Mutations in a nanobody designed against a Bacteriovorax PF08818 domain protein

The target was a PF08818 domain protein from Bacteriovorax sp. BSW11_IV, or one domain of it: MPTTFASEDIETKKIEYLLNSIEKSGATFERNGSTHKASEAKGHLAFKLQKATSMFLFFGPKKEIKASEFIEKIASKSSTTGEPYYIITAEGKKELGPWLTEKLKEYSN

The starting binder was a 115-residue nanobody: EVQLVESGGGLVQAGESLRLSCAASGSIDGISAMGWYRQPPGKQREGVAAISSDGSTKYAESVKGRFAISKANAKNTVYLQMNSLRPEDTAVYYCKVLKLIRSYWGQGTQVTVSS

Predicted starting complex, target first:
């Protein structure tokens, strides 16, 4: 018998969709000049999001993180160098932020 | 899936102590914070105490100095030591776990403090 209830807010679902889109892409990702597998890129962005948000989401007032804020503030650029993150596909190298913005448009509830 | 098992609630007299436990199991990798909310009768659920993965703690002003949160990392268990209990601490206490940005809630345990 389940004793646990998980949140179902729409912005959380969108962010999870974006992280899963990274993993499902199977693409190579570039961060600060180094390349990474899709699973590694997902993990890094999840960790970065977690570190930025955990205490205020837990203890603070009812604040959600919007998917657009995730893209802009977490998933677009390195906090250390300011360099954009990139996704590398058969079609070439593209900034990760714009790629995720296009994926967000594909989200269906 | 994260599963939470709460224990330790009950009926006590004002001034007494209780210790709540919440054990997390299942898909527990990536838990960033654990802690407690409470819902007093007829009122909104409010945060009580939280501990983050780096060990940082935060408390509601109404419980500072009386309640202490702690964590047994090897057991993925969070504890709330509640000292000097008052009738206004009467509430259903809910364990909350944050995994990434998703919240998981326990079913709650009743704490009743009689005068």
């Amino acid at each position: 018998m389940p004793t646990t209830f998980a949140s179902e807010d729409i912005e959380t679902k969108k962010i999870e969709y974006l992280l899963n889109s990274i993993e499902k892409s199977g693409a190579t990702f570039e961060r600060n000049g180094s390349t990474h597998k899709a699973s590694e890129a997902k993990g890094h962005l999840a960790f970065k999001l977690q570190k930025a948000t955990s205490m205020f989401l837990f203890f603070g007032p009812k604040k959600e993180i919007k998917a657009s804020e995730f893209i802009e503030k977490i998933a677009s650029k390195s906090s250390t160098t300011g360099e954009p993150y990139y996704i590398i596909t058969a079609e070439g190298k593209k900034e990760l932020g714009p790629w995720l913005t296009e994926k967000l448009k594909e989200y269906s509830n | 899936e994260v599963q939470l098992v709460e224990s330790g609630g009950g009926l006590v007299q004002a001034g007494e102590s209780l210790r709540l436990s919440c054990a997390a199991s299942g898909s527990i990798d990536g838990i960033s914070a654990m802690g407690w909310y409470r819902q007093p009768p007829g009122k909104q659920r409010e945060g009580v105490a939280a501990i983050s993965s780096d060990g940082s703690t935060k408390y509601a002003e109404s419980v500072k100095g009386r309640f202490a949160i702690s964590k047994a990392n090897a057991k993925n268990t969070v504890y709330l030591q509640m000292n000097s209990l008052r009738p206004e601490d009467t509430a259903v206490y809910y364990c909350k776990v944050l995994k990434l940005i998703r919240s998981y809630w326990g079913q709650g345990t009743q704490v009743t403090v009689s005068s």

The site was largely helical. Target Met55, Leu57, Phe58 and Phe59 formed a hydrophobic patch, where binder Tyr37 and Lys96 hydrogen-bonded to the backbone of target Phe58. The binder's CDR3 loop reached across to target Thr12, Ile15 and Leu49. Numbering is sequential along each chain, not by an antibody scheme, and residues belong to the binder unless marked as the target's. All structures and binding outcomes here were computed, not measured. Each variant was made from the parent sequence, the best design up to that point, and replaced it only where stated.

The CDR3 mutation p.Ile101Val was predicted to be neutral for binding. Valine lost isoleucine's contact with target Ile15 but kept target Thr12, Leu49 and Leu57, suggesting that the extra carbon was dispensable.

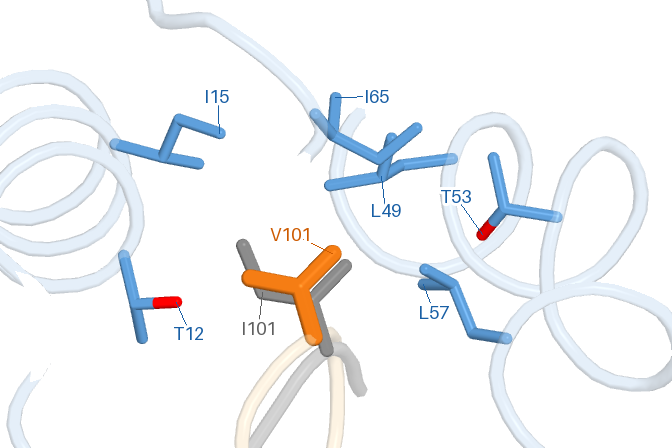
Close-up of p.Ile101Val with target Thr12, Ile15, Leu49 and Leu57, showing the old side chain in gray, the new in orange and target residues in blue. In every panel, a dashed line is a polar contact in that particular model; the text follows the consensus of the predictions, so the two can differ.

Edited by p.Lys58Arg in CDR2, the binder was modelled to bind about as strongly. Lysine had lain against target Met55 and Phe59; arginine, also long and positive, retained only the latter.

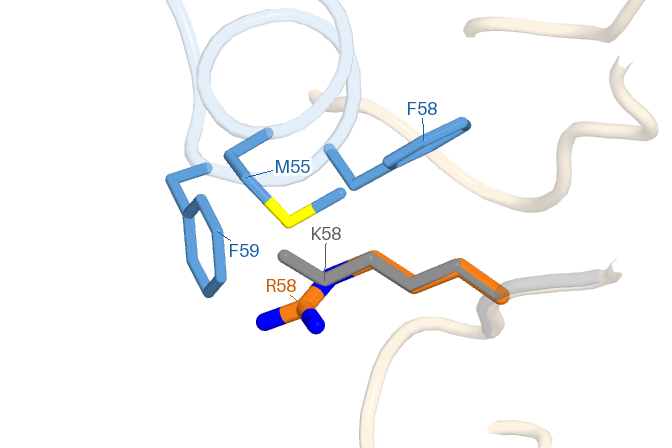
The p.Lys58Arg mutation with target Met55, Phe58 and Phe59, the parent superposed on the new pose.

The variant combining p.Gly30Val, p.Ser56Asp, p.Ile101Gly and p.Ser103Gly performed worse than the parent sequence in prediction. It could not be placed reliably on the target. Ile101 had supplied hydrophobic packing and Ser103 had hydrogen-bonded to target Ser7, so the glycines may have loosened CDR3, although no mutation was isolated.

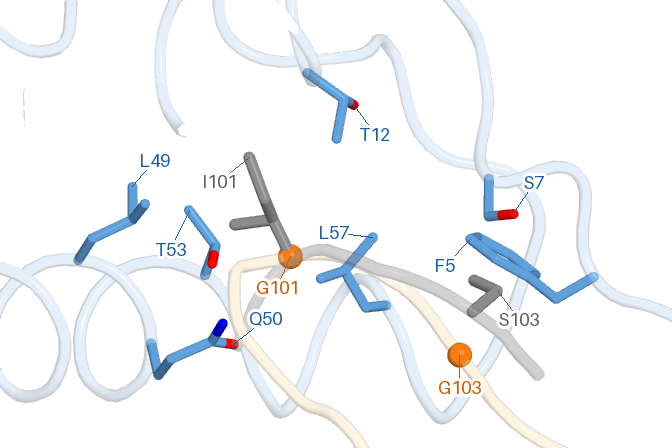
The p.Ile101Gly and p.Ser103Gly mutations with target Ser7, Thr12, Leu49 and Leu57.

With p.Ser52Ile and p.Lys96Phe, the binder was expected to bind less tightly. Its position was uncertain. Ser52 had only grazed target Met55, whereas Lys96 had both packed against target Phe58 and hydrogen-bonded to its backbone. A phenyl ring cannot donate such a bond, which may have contributed.

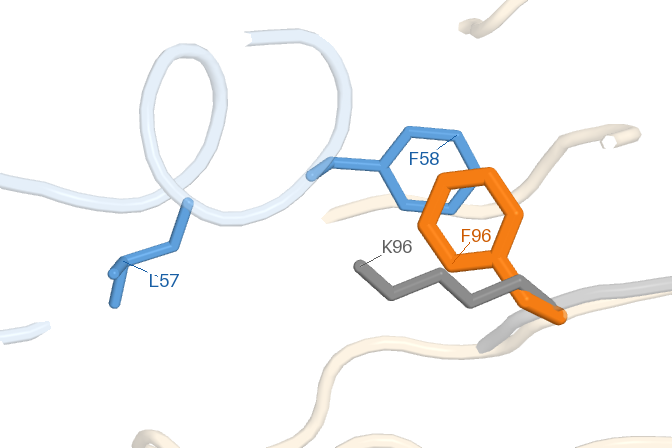
The p.Lys96Phe mutation with target Leu57 and Phe58, the variant superposed on the parent's pose.

The CDR3 mutation p.Leu98Ile was predicted to favor binding and entered the parent sequence. Isoleucine kept target Leu57 and Phe58 but gave up target Ser54, while Ser103 lost a hydrogen bond to target Ser7. These losses did not explain the improvement.

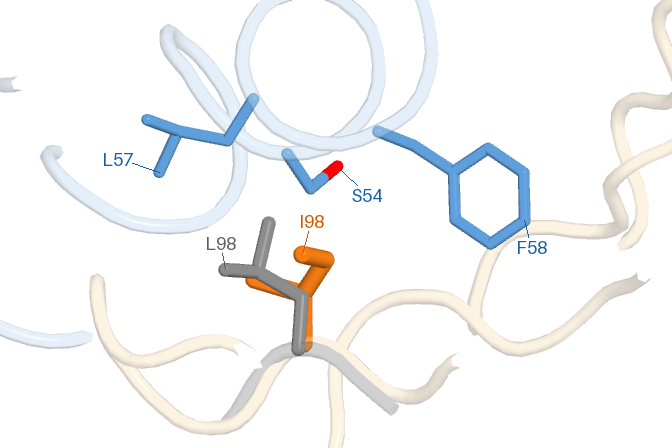
The p.Leu98Ile mutation with target Ser54, Leu57 and Phe58.

Edited by p.Ala33Met in CDR1, the binder was modelled to bind more strongly, and the mutation was kept. Alanine had scarcely reached target Ser54 and Phe58. Methionine packed against both and against target Met55, its flexible nonpolar chain probably filling spare room. Target Met55 also exchanged contact with binder Ala50 for binder Lys58.

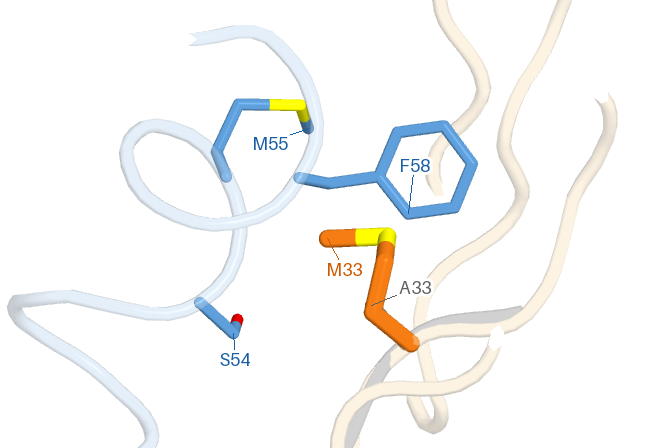
The p.Ala33Met mutation with target Ser54, Met55 and Phe58.

The p.Ile101Thr variant was predicted to perform on par with the parent sequence. Threonine kept target Leu49 and Leu57, traded target Ile15 for Ile65, and hydrogen-bonded to target Thr12. That bond may have offset the smaller nonpolar surface.

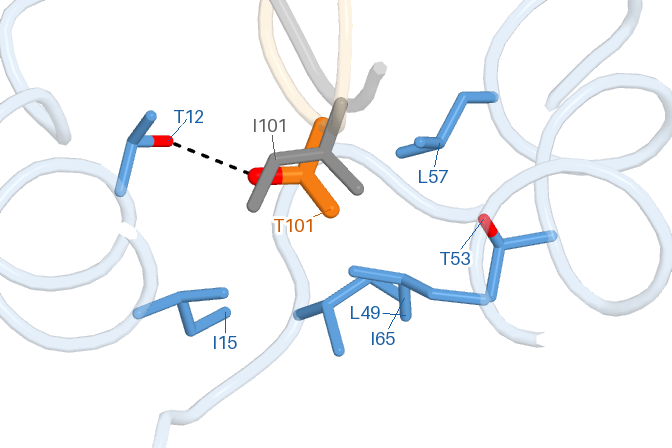
The p.Ile101Thr mutation with target Thr12, Ile15, Leu49 and Ile65.

With p.Met33Tyr, p.Gly35Leu, p.Lys58Phe and p.Leu100Met, the binder was expected to bind far less tightly. No dependable complex emerged. Met33, Gly35 and Lys58 had all faced the hydrophobic patch, so bulkier replacements may have crowded it. Leu100 had contacted target Leu19, Ala46, Leu49 and Gln50, and its replacement could also have mattered.

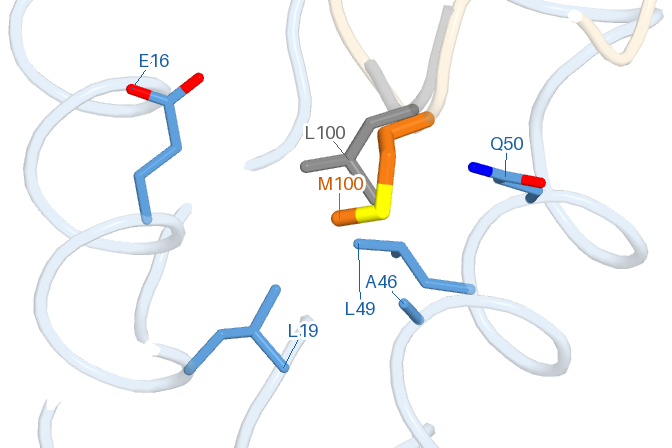
The p.Leu100Met mutation with target Leu19, Ala46, Leu49 and Gln50, the variant superposed on the parent's pose.

Together, p.Ser32Thr and p.Tyr104Trp were predicted to be strongly unfavorable for binding. The binding mode was unresolved. Ser32 had rested against target Gln50, while Tyr104 had no persistent contact in this parent. Both mutations added bulk, and their effects could not be separated.

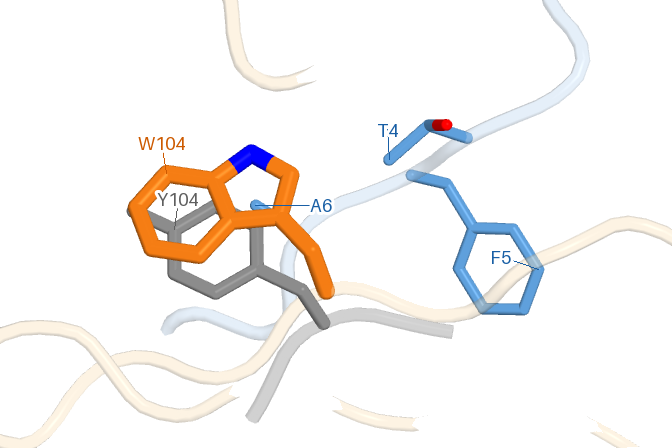
The p.Tyr104Trp mutation with target Thr4, Phe5 and Ala6.

Edited by p.Ser32Ile alone, the binder was modelled to bind much less strongly. It again lacked a reliable placement. A large, branched side chain probably fitted poorly where serine had met the polar target Gln50, which suggests that threonine had caused similar trouble.

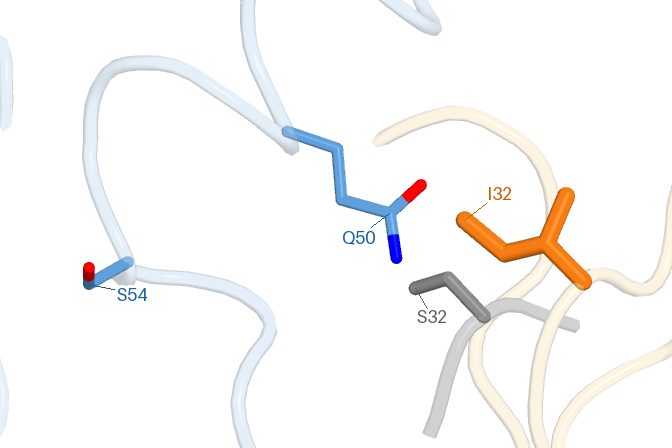
The p.Ser32Ile mutation with target Gln50 and Ser54.

The variant carrying p.Met34Asp and p.Leu100Phe performed worse than the parent sequence in prediction. The binder shifted: residue 100 left target Leu19 and Leu49 to lie against target Lys42 and Ala46, and Met33 lost target Ser54 and Met55, although Ile98 gained contacts. Residue 34 usually points into a nanobody's core, where a charge is costly, so either mutation could have been responsible.

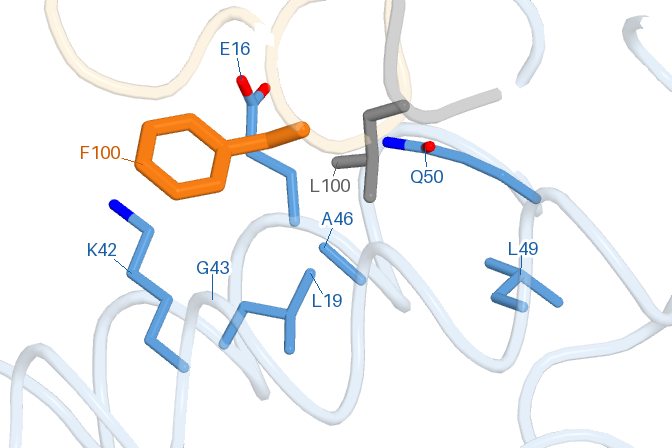
The p.Leu100Phe mutation with target Leu19, Lys42, Ala46 and Leu49.

With p.Ile101Pro, the binder was expected to bind far less tightly. Isoleucine had nestled among target Thr12, Ile15, Leu49 and Leu57, whereas the proline variant found no convincing fit. Proline restricts the backbone and lacks an amide hydrogen, so it may have distorted CDR3.

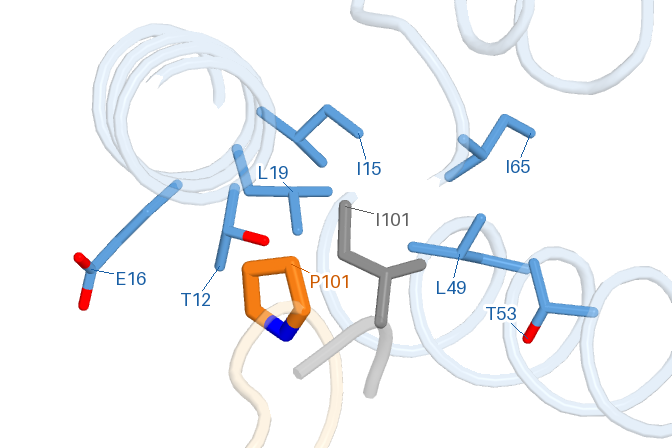
The p.Ile101Pro mutation with target Thr12, Ile15 and Leu49.

The CDR2 mutation p.Ala50Ser was predicted to be strongly unfavorable for binding. Alanine had touched target Phe58 and Phe59, and serine kept only the former. A hydroxyl beside these aromatic rings probably gave up water without gaining a hydrogen-bond partner.

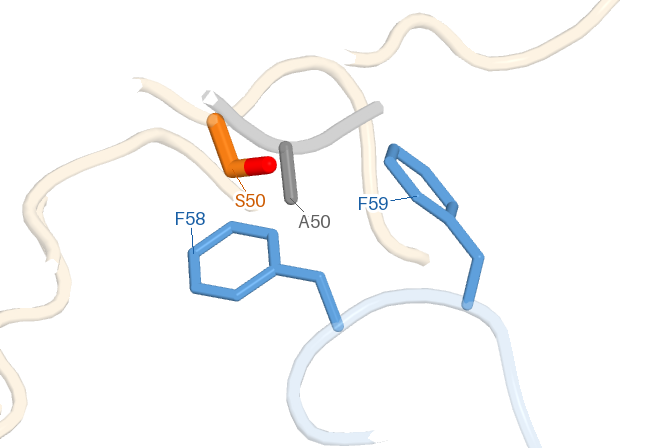
The p.Ala50Ser mutation with target Phe58 and Phe59.

Edited by p.Ser32Gly and p.Ile101Val, the binder was modelled to bind more strongly, and both were carried forward. At residue 32, a backbone hydrogen bond to target Gln50 replaced packing, while residue 101 exchanged target Ile15 for Ile65. Valine alone had been neutral in an earlier parent, which pointed to the glycine without proving its role.

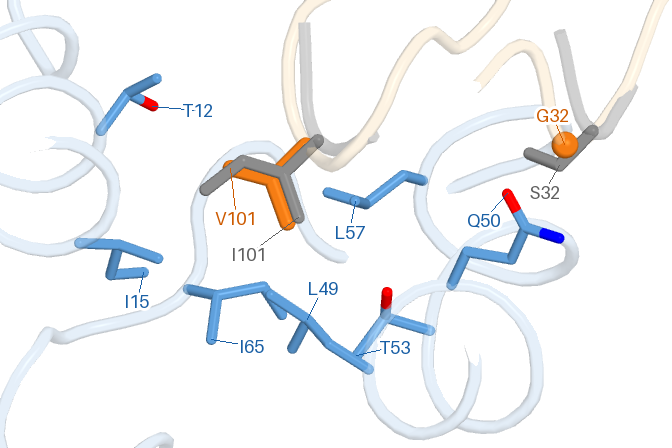
The p.Ser32Gly and p.Ile101Val mutations with target Thr12, Leu49, Gln50 and Ile65.

The p.Lys58Tyr variant was predicted to perform about as well as the parent sequence. Tyrosine covered target Met55 and Phe59 as lysine had, suggesting that this position needed packing surface more than charge.

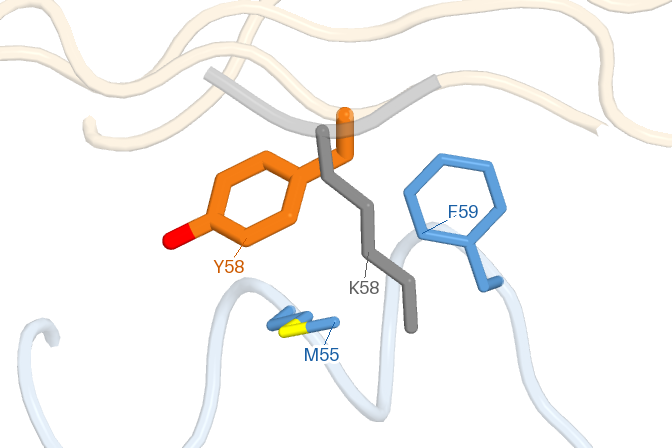
The p.Lys58Tyr mutation with target Met55 and Phe59.

With p.Gly35Ala and p.Asp54Asn, the binder was expected to bind far less tightly. The complex could not be modelled with confidence. Asparagine removed the charge that had paired Asp54 with target Lys51, and alanine added a methyl group where Gly35 had just met target Phe58. Either could account for the loss.

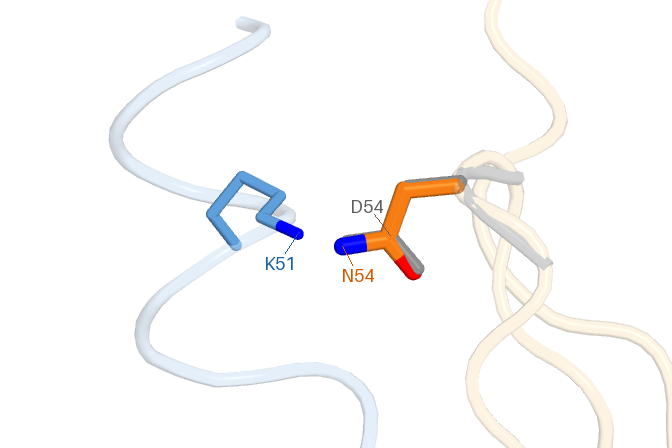
The p.Asp54Asn mutation with target Lys51, the variant superposed on the parent's pose.

The combination of p.Gly30Leu, p.Ser56Gly, p.Lys58Tyr and p.Lys99Arg was predicted to favor binding and became the parent sequence. Arg99 formed a salt bridge with target Glu16, whereas lysine had lacked a stable partner. Tyr58 kept target Met55 and Phe59, Leu30 made only glancing contacts, and Gly56 made no lasting ones. The binder also shifted, moving Leu100 from target Leu19 and Ala46 to target Thr12 and Glu16, and bringing Asp29 near the like charge of target Glu16. The salt bridge plausibly helped, but its effect was not isolated.

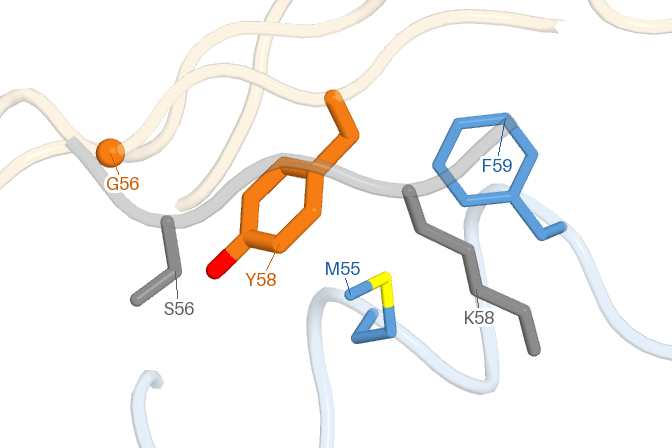
The p.Lys58Tyr and p.Ser56Gly mutations with target Met55 and Phe59.

Edited by p.Gly55Asp in CDR2, the binder was modelled to bind about as strongly. Neither residue engaged the target consistently, so the new charge probably faced solvent. Neighboring Asp54 gained contact with target Phe47 without evident benefit.

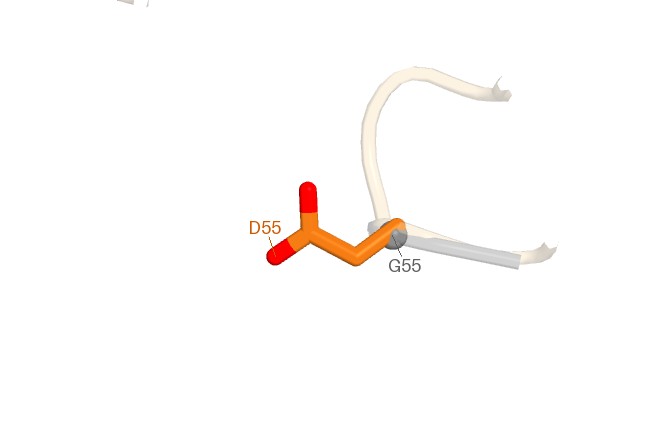
The p.Gly55Asp mutation, with no target residue near enough to draw.

The variant with p.Gly32Asn and p.Val101Leu performed far worse than the parent sequence in prediction. Asparagine pressed against target Gln50, which glycine had only brushed in this parent, and leucine lost target Ile65. Leu100 returned to target Leu19 and Ala46, and the bridge from Arg99 to target Glu16 disappeared. Added bulk at either position may have displaced CDR3.

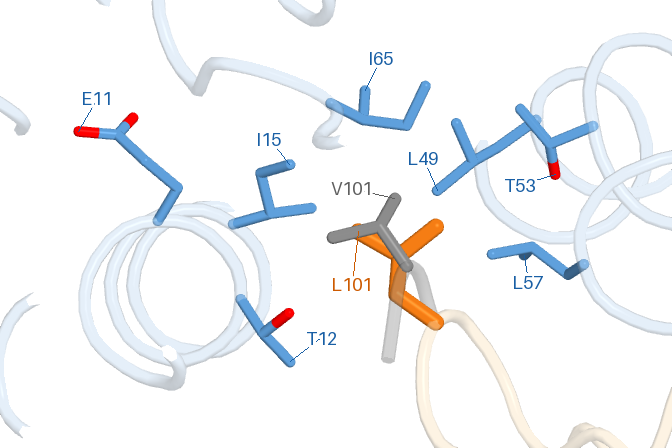
The p.Val101Leu mutation with target Thr12, Ile15, Leu49 and Ile65.

The best design carried p.Gly30Leu, p.Ser32Gly, p.Ala33Met, p.Ser56Gly, p.Lys58Tyr, p.Leu98Ile, p.Lys99Arg and p.Ile101Val. It had a confidently modelled interface and was predicted to bind far better than the starting binder: EVQLVESGGGLVQAGESLRLSCAASGSIDLIGMMGWYRQPPGKQREGVAAISSDGGTYYAESVKGRFAISKANAKNTVYLQMNSLRPEDTAVYYCKVIRLVRSYWGQGTQVTVSS

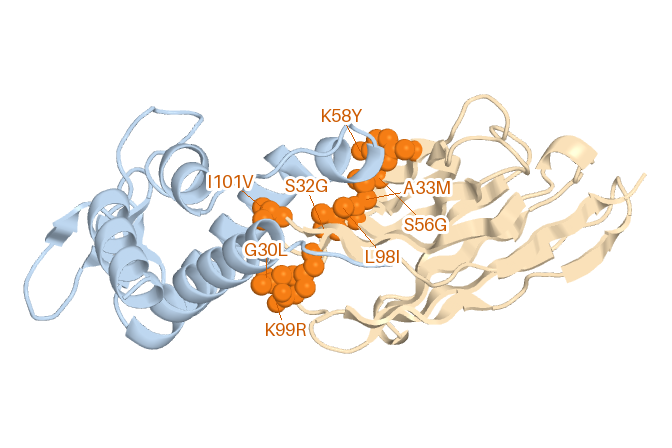
The final complex, with the target in pale blue, the binder in pale orange and side chains that differ from the start as orange spheres.

Overall, the predictions favored nonpolar cover for target Met55, Leu57, Phe58 and Phe59: methionine at binder position 33, alanine at 50, isoleucine at 98, and a long or aromatic side chain at 58, with Tyr37 and Lys96 hydrogen-bonding to the target backbone. In CDR3 they favored leucine at 100 and a beta-branched residue at 101, facing target Thr12 and Leu49. Around this core, the best design paired Asp54, Arg99 and Arg102 with target Lys51, Glu16 and Asp9, respectively. Position 32 did best as glycine or serine. The predictions argued against bulk there, a hydroxyl at 50 and proline at 101 and, on the weaker evidence of combined mutations, against enlarging Gly35 or replacing Asp54 or Lys96.